# A nanobody against a CarD-like RNAP-interacting domain

A lysine at the end of a strand marked this site, offering both its backbone for hydrogen bonding and its long side chain for packing. The target was a CarD-like/TRCF RNAP-interacting domain-containing protein from a Bacillota bacterium, possibly a single domain of it, and the binder was a nanobody. Nothing was measured in a laboratory: every structure and outcome was computed.

Target sequence: MSRFYYDNEMAMVYKIGPVVASEVKKKDQDIPTAILVYTDIKITNFRREKIRRTLSEVYPLPDYDLETAKKAFIDNVLSRFLGEAEPISEEKYAALEKRLEPVSK

Starting nanobody: QVQLQESGGGLVQAGGSLRLSCAASGSTIITGVTTWYRQAPGKQREWVATMSMYPFPRYASSVEGRFTLSRDNAKNTVYLQMNSLKPEDTAVYYCNLVYGGIEYWGQGTQVTVSS

This is the structural model for those sequences.
Amino acid sequence: MSRFYYDNEMAMVYKIGPVVASEVKKKDQDIPTAILVYTDIKITNFRREKIRRTLSEVYPLPDYDLETAKKAFIDNVLSRFLGEAEPISEEKYAALEKRLEPVSK
Amino acid sequence: QVQLQESGGGLVQAGGSLRLSCAASGSTIITGVTTWYRQAPGKQREWVATMSMYPFPRYASSVEGRFTLSRDNAKNTVYLQMNSLKPEDTAVYYCNLVYGGIEYWGQGTQVTVSS
């Protein structure tokens, strides 16, 4: 999965942080009860404004483990957020971040 | 010590509105993940909506467009605004907070939607 995306329609570039999955538990229990999965997304628009978003989801045990929760998050949460955005290289991301233009048409 | 208190449930006619509140002690809502679930009698608990650390709310398809999450950081409270309520929305609504590797649950608030 690419860390960098270009949304041509919205004239935005995205930088996707690491997808983190960790076990959580109820207070006073040593047994995990759920998995938290999240990623931070940095968005730069054509006005060079930096916008930060966090996508997150909680997955119950035992239905999920760390790997299946991370995969479910990528497939159903992150992919929906990205939509039709084009994966791009880090070099193209850096260039577009400095040169974004509004979509004229 | 984090404690959650739900409020705002009640009886309402179909098409009506309610606003649920999830107030947390200990100033934890800003850095936590808050999730609303609901459970109708005889059914499994159902995910309704999630609010992340940087507010990017997500909703179950059955409620999208009708329910809205918001957050008041000064009050350490997450709100679930429920509009265009249907009898199918009848359930006990639970607030869940994941903070510091721990999940916390409220006691639940009853929402009843009559036809």

Numbering is sequential along each chain rather than by an antibody scheme, and residues belong to the binder unless assigned to the target. Of the three binding loops, CDR3 lay along target Val24 to Lys27, while CDR1 and CDR2 met the strand from target Arg52 to Val58. CDR2 and the framework also reached a helix bearing target Val77, Arg80 and Phe81.

Each round altered the reference, the best design so far, and substitutions were carried forward only when they improved on it.

## Round 1: Ile102→Val + Glu103→Ile + Tyr104→Phe

In CDR3, Ile102 lay against target Lys25, Lys26 and Lys27, and Tyr104 against target Lys27. Glu103 paired its backbone with target Lys25, touched target Lys26 and hydrogen-bonded to target Thr33.

With these substitutions, the binder was predicted to rank far below the reference. No reliable pose emerged. Removing polar groups beside three lysines may have been costly, but the three effects could not be separated.

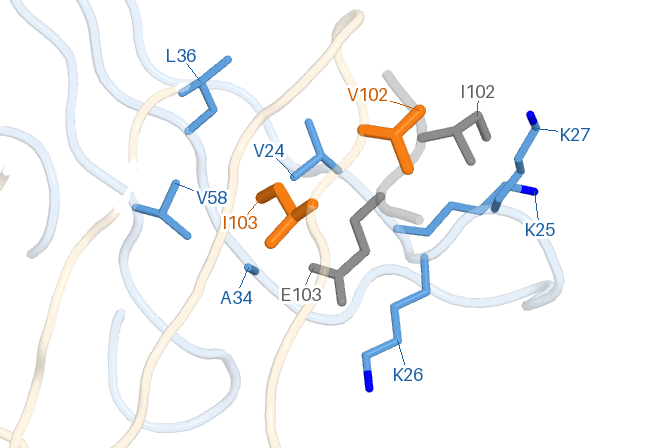
Glu103→Ile and Ile102→Val near target Lys25, Lys26 and Lys27, with old side chains gray, new ones orange and target residues blue. The close-ups each come from a single predicted structure, whose polar contacts are dashed; the text goes by what most predictions agree on, which may be fewer bonds.

## Round 2: Val33→Tyr + Val98→Leu + Gly101→Asp

Val33 of CDR1 rested on target Leu36 and Ser56. In CDR3, Val98 nestled among target Val24, Leu36 and Val58, and Gly101 shared a backbone hydrogen bond with target Lys25.

Against the target, this form performed far worse than the reference in the prediction, and its placement was uncertain. Enlarging both valines may have crowded target Leu36, or aspartate may have disfavored the glycine's backbone shape.

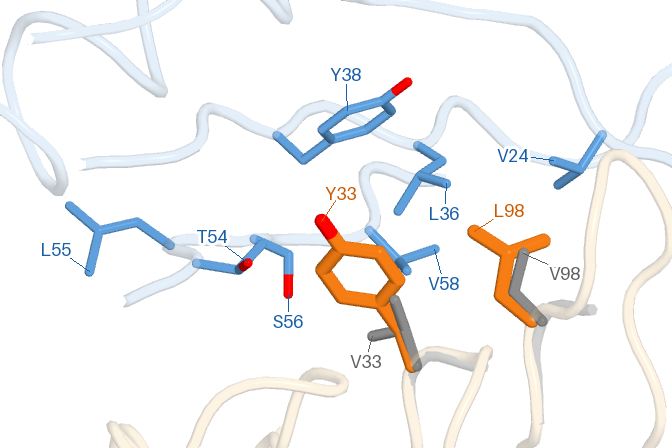
Val33→Tyr and Val98→Leu laid onto the earlier pose, near target Val24, Leu36 and Ser56.

## Round 3: Ile30→Ser + Val98→Ile + Gly101→Asn

Ile30 of CDR1 had no lasting contact, whereas Val98 sat on the target's hydrophobic patch and Gly101 bonded to the backbone of target Lys25.

The modelled variant bound far less tightly than the reference and had no dependable pose. As in round 2, positions 98 and 101 both grew, suggesting that at least one had little room.

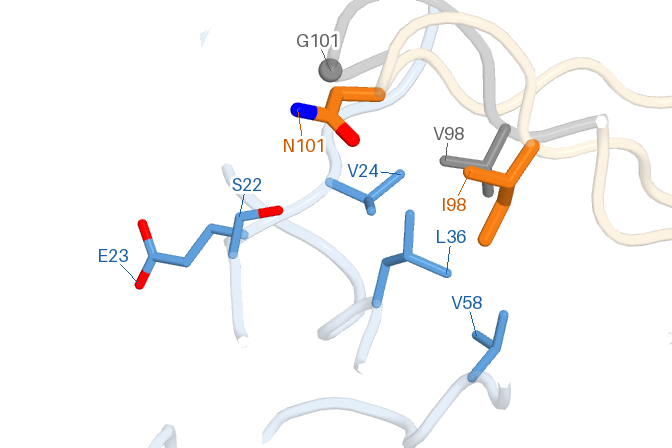
Val98→Ile and Gly101→Asn near target Glu23, Val24 and Leu36.

## Round 4: Ser52→Arg

Ser52 of CDR2 lay against target Thr54 and hydrogen-bonded to its backbone.

The variant was expected to bind far worse, and it could not be placed with confidence. A serine bonded to backbone sits very close to its partner, where a long, charged arginine probably could not fit.

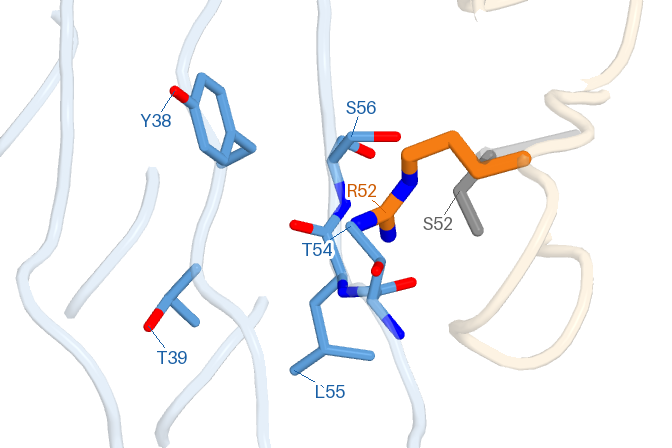
Ser52→Arg laid onto the earlier pose, near target Tyr38, Thr54 and Ser56.

## Round 5: Ile102→Tyr

Ile102 of CDR3 touched target Lys25, Lys26 and Lys27, where the strand gave way to a loop.

With tyrosine, the binder ranked above the reference in the prediction and became the new reference. Tyr102 packed against target Lys25 and Lys27 but no longer Lys26. A flat aromatic ring may have suited the lysines' hydrocarbon stems and charged tips better than a branched aliphatic group.

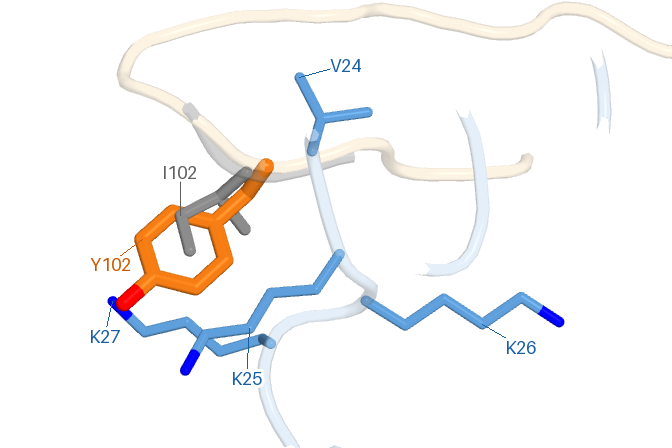
Ile102→Tyr beside target Lys25, Lys26 and Lys27.

## Round 6: Thr50→Phe + Tyr54→Asn + Glu103→Phe

In the new reference, Thr50 of CDR2 hydrogen-bonded to target Glu57. Tyr54 lay along target Arg52, Arg53 and Thr54, bonding to the first and pairing backbones with the last. Glu103 met target Lys25, Lys26 and Thr33.

This form was computed to perform far worse than the reference, with no trustworthy pose. Two polar side chains had become bulky rings and an existing ring was gone; any of these could have been responsible.

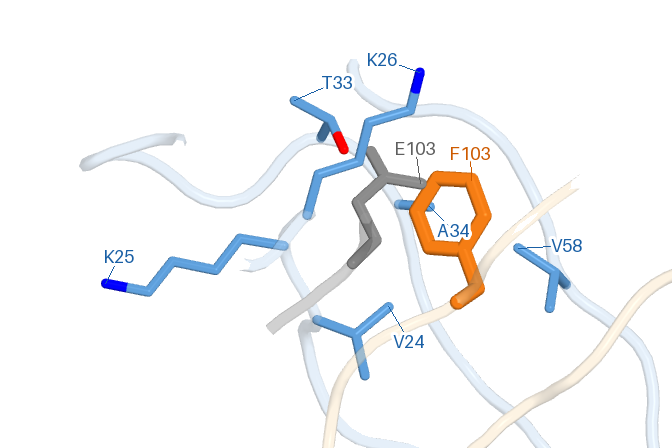
Glu103→Phe near target Lys25, Lys26 and Thr33.

## Round 7: Pro55→Gly + Val98→Ile + Tyr102→Ile

Pro55 of CDR2 only grazed target Arg53. Val98 contacted target Val24, Leu36 and Val58, and Tyr102 contacted target Lys25 and Lys27.

The variant was predicted to bind far less tightly than the reference, and its pose was unresolved. Reversing round 5 presumably cost something, but Ile102 had supported a pose before, so a looser CDR2 or a crowded position 98 probably contributed.

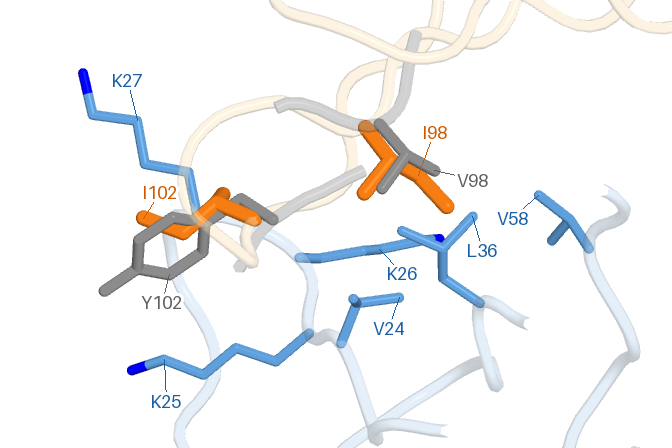
Val98→Ile and Tyr102→Ile near target Val24, Lys25, Lys27 and Leu36.

## Round 8: Arg58→Lys

Arg58 of CDR2 formed a salt bridge with target Glu57, hydrogen-bonded to the backbone of target Ser56 and leaned on target Val77.

The modelled variant bound far worse and yielded no convincing complex. Since the charge was preserved, arginine's reach and its broad guanidinium group, which can bond to several partners at once, were probably what mattered.

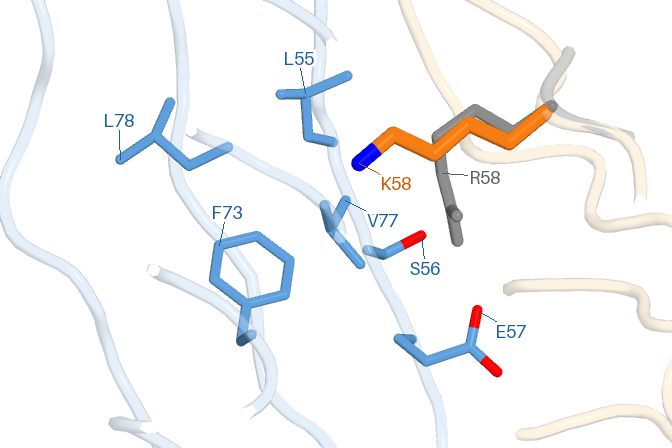
Arg58→Lys laid onto the earlier pose, near target Ser56, Glu57 and Val77.

## Round 9: Arg58→Pro + Gly101→Gln + Glu103→Arg

Arg58 linked target Ser56, Glu57 and Val77. Gly101 and Glu103 both bonded to the backbone of target Lys25, and Glu103 also met target Lys26 and Thr33.

With these substitutions, the binder fell far below the reference in the prediction and lacked a reliable pose. Proline could not form the salt bridge, and arginine brought positive charge toward the target's lysines; either might have sufficed.

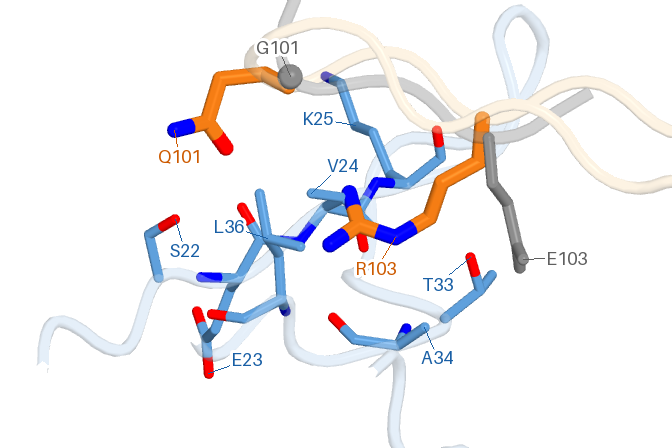
Glu103→Arg and Gly101→Gln laid onto the earlier pose, near target Glu23, Lys25 and Thr33.

## Round 10: Glu103→Ser

Besides its backbone bond to target Lys25, Glu103 touched target Lys26 and hydrogen-bonded to target Thr33.

The serine form was expected to perform far worse than the reference, and no secure placement was found. Serine could in principle keep the backbone bond, so the loss pointed to glutamate's length, its negative charge or both.

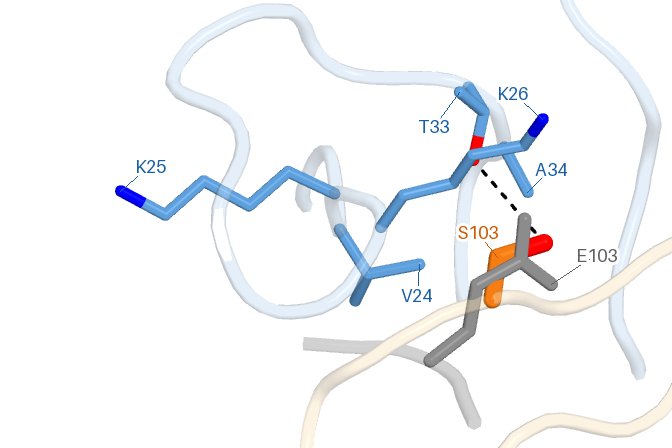
Glu103→Ser near target Lys25, Lys26 and Thr33.

## Round 11: Ser52→Asn

Ser52 tied CDR2 to the backbone of target Thr54.

On its own, this substitution was predicted to give weaker binding than the reference. Asn52 touched target Ser56 and bonded to its backbone instead. The larger side chain apparently could not keep serine's close fit, although it was less disruptive than arginine.

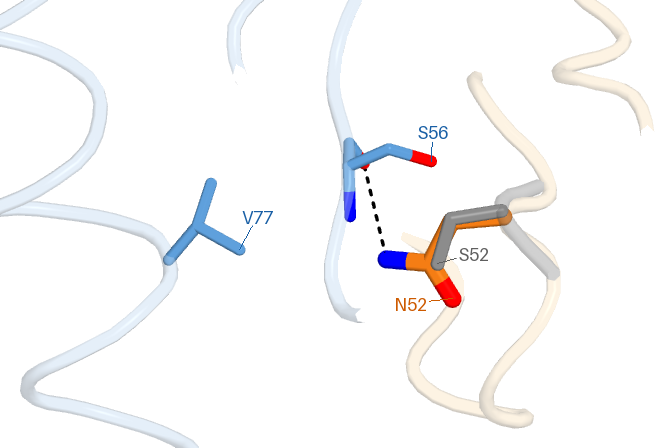
Ser52→Asn with the old binder laid onto the new pose, near target Ser56 and Val77.

## Round 12: Val33→Ser + Val98→Leu + Glu103→His

Val33 and Val98 shared target Leu36 as a packing partner, while Glu103 engaged target Lys25, Lys26 and Thr33.

The variant bound far worse in the prediction, with no credible pose. Given round 10, losing the glutamate could have been enough, so little was learned about either valine.

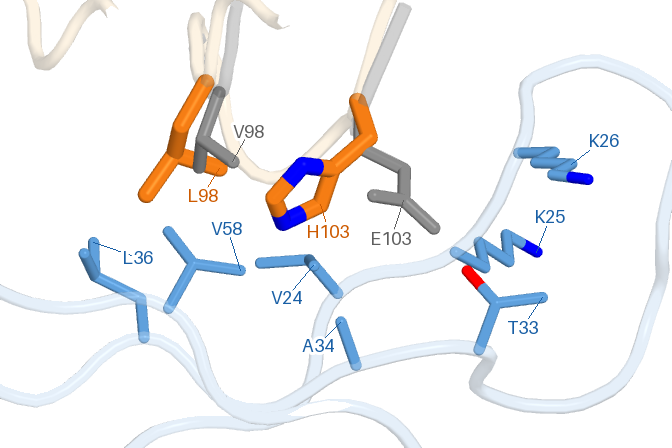
Glu103→His and Val98→Leu laid onto the earlier pose, near target Lys25, Thr33 and Leu36.

## Round 13: Val33→Tyr

Val33 of CDR1 fitted against target Leu36 and Ser56.

With tyrosine here, the binder was computed to rank far below the reference and could not be positioned reliably. The ring was probably too large for the space, which could also account for round 2.

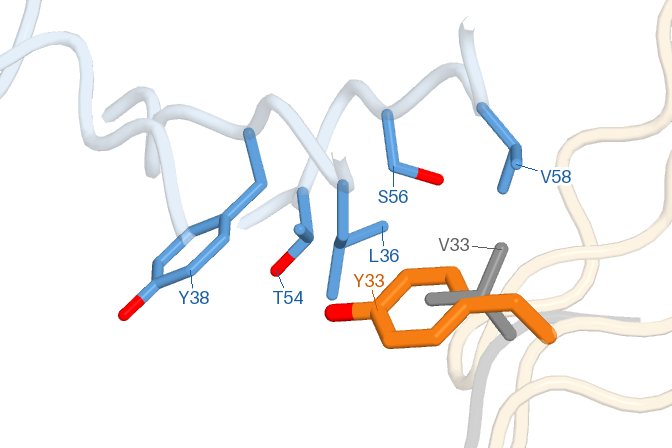
Val33→Tyr near target Leu36, Tyr38 and Ser56.

## Round 14: Glu103→Val

Glu103 lay along target Lys25 and Lys26 and reached target Thr33 with a hydrogen bond.

The modelled valine form performed far worse than the reference, and its pose remained undetermined. Valine generally favors strands, yet it served no better than serine, again suggesting a need for the long acidic side chain.

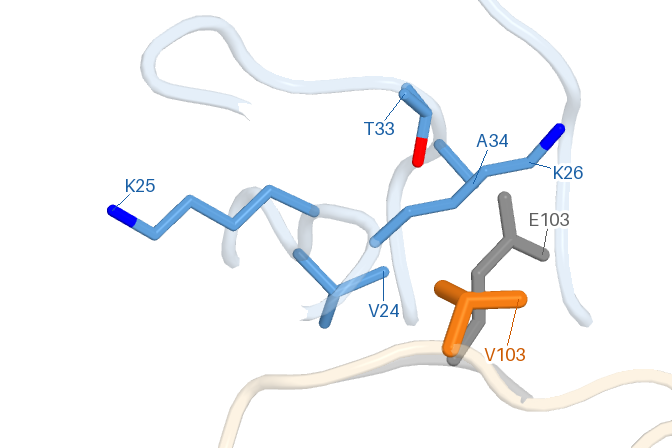
Glu103→Val laid onto the earlier pose, near target Lys25, Lys26 and Thr33.

## Round 15: Thr50→Leu

Thr50 of CDR2 made a hydrogen bond to target Glu57.

This variant was expected to bind more tightly than the reference and took its place. Leu50 gave up the hydrogen bond and packed against target Ser56 and Glu57. Filling this space was apparently worth more than the bond, perhaps because Arg58 already supplied the glutamate with a partner.

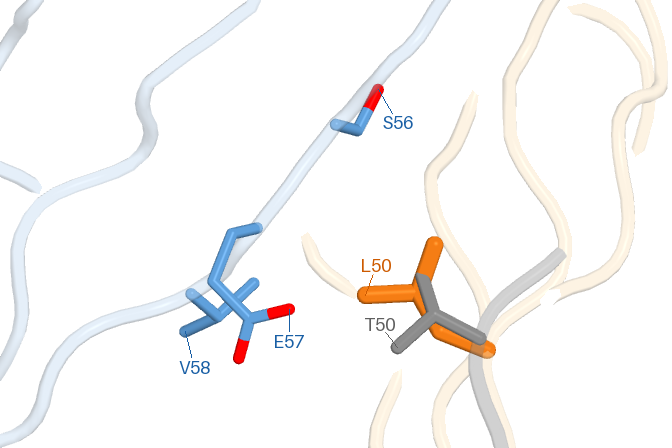
Thr50→Leu beside target Ser56, Glu57 and Val58.

## Round 16: Met53→Pro + Tyr54→Asp + Pro57→Ala

Within CDR2, Met53 and Pro57 had no consistent target contact. Tyr54 stretched along target Arg52, Arg53 and Thr54, with hydrogen bonds to the first and last.

The variant was predicted to bind better, and all three substitutions entered the reference. Asp54 left the arginines and concentrated on target Thr54, packing against it and hydrogen-bonding to both its backbone and side chain. Pro53 and Ala57 stayed clear of the target, but moving the proline may have reshaped the loop, so no single substitution could be credited.

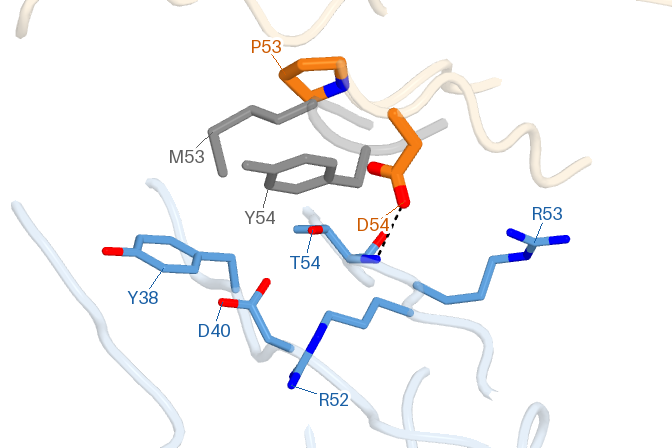
Tyr54→Asp and Met53→Pro near target Arg52, Arg53 and Thr54.

## Round 17: Leu50→Trp + Arg58→Lys + Tyr102→Ala

Leu50 rested on target Ser56 and Glu57, Arg58 engaged those two and target Val77, and Tyr102 covered target Lys25 and Lys27.

With these substitutions, the binder ranked far below the reference in the prediction, without a dependable pose. Arg58→Lys alone had done as much in round 8; tryptophan's bulk and the lost tyrosine ring may have added to the damage.

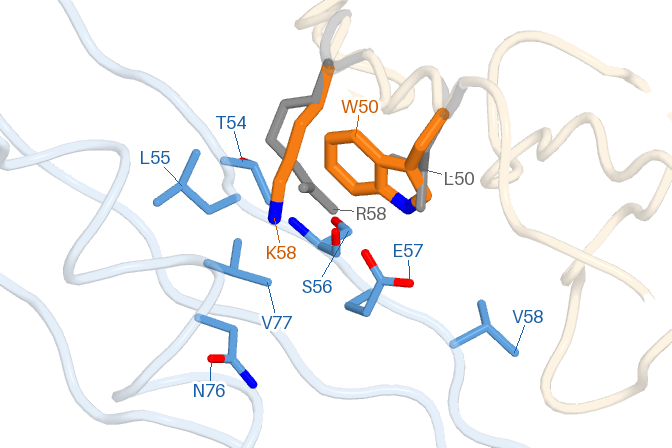
Arg58→Lys and Leu50→Trp laid onto the earlier pose, near target Ser56, Glu57 and Val77.

## Round 18: Tyr99→Arg

Tyr99 of CDR3 made no persistent contact with the target.

The arginine form was computed to perform on a par with the reference and was not retained. Arg99 also stayed out of contact, which probably explained the tolerance. Elsewhere, Ser52 gained a hydrogen bond to target Ser56, and Asp54 lost one to target Thr54.

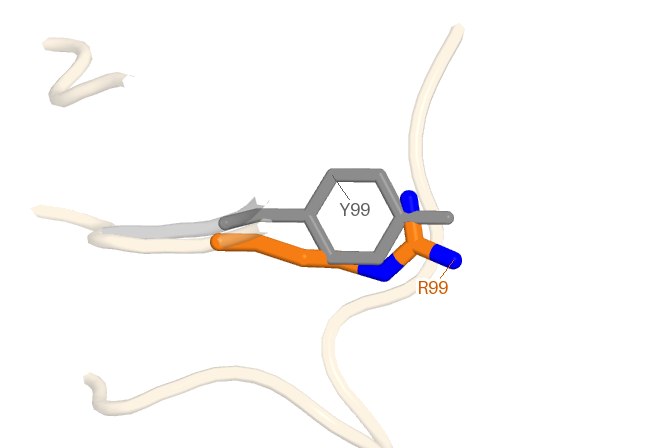
Tyr99→Arg, with no target residue close enough to be drawn.

## The resulting design

The best design was that of round 16, carrying Thr50→Leu + Met53→Pro + Tyr54→Asp + Pro57→Ala + Ile102→Tyr. Its predicted binding was far better than that of the starting nanobody, although confidence in the modelled interface was only moderate.

Final nanobody: QVQLQESGGGLVQAGGSLRLSCAASGSTIITGVTTWYRQAPGKQREWVALMSPDPFARYASSVEGRFTLSRDNAKNTVYLQMNSLKPEDTAVYYCNLVYGGYEYWGQGTQVTVSS

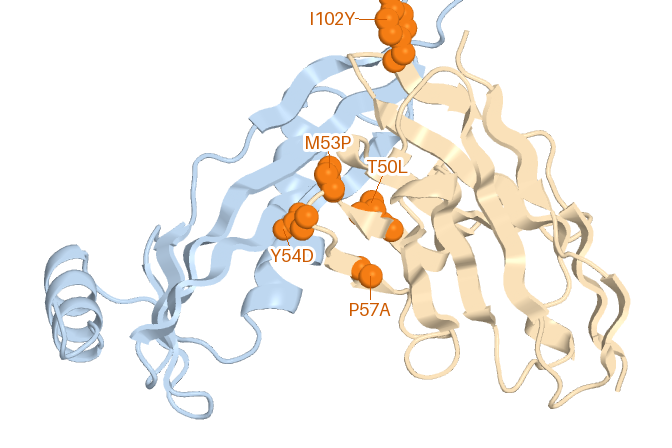
The whole final complex, with the target pale blue, the binder pale orange and side chains that differ from the start as orange spheres.

## What the target wants from a binder

Along the target's lysines, the predictions favored backbone pairing from Gly101 and Glu103 to target Lys25, an aromatic ring at 102, and glutamate at 103 reaching target Thr33. Compact valines at 33 and 98 covered target Leu36, though positions 98 and 101 were never varied alone.

In CDR2, they favored leucine at 50, a small serine at 52 against the backbone of target Thr54, and arginine at 58 bridging target Ser56 and Glu57. Asp54 was favored in the company of Pro53 and Ala57. Three contacts went untested: Phe56 against target Arg53, Leu55 and Phe81, the hydrogen bond from framework Trp47 to target Glu57, and the salt bridge from framework Glu64 to target Arg80.

The predictions argued against added bulk at 33 or 52, against replacing Glu103, and against exchanging Arg58 even for lysine.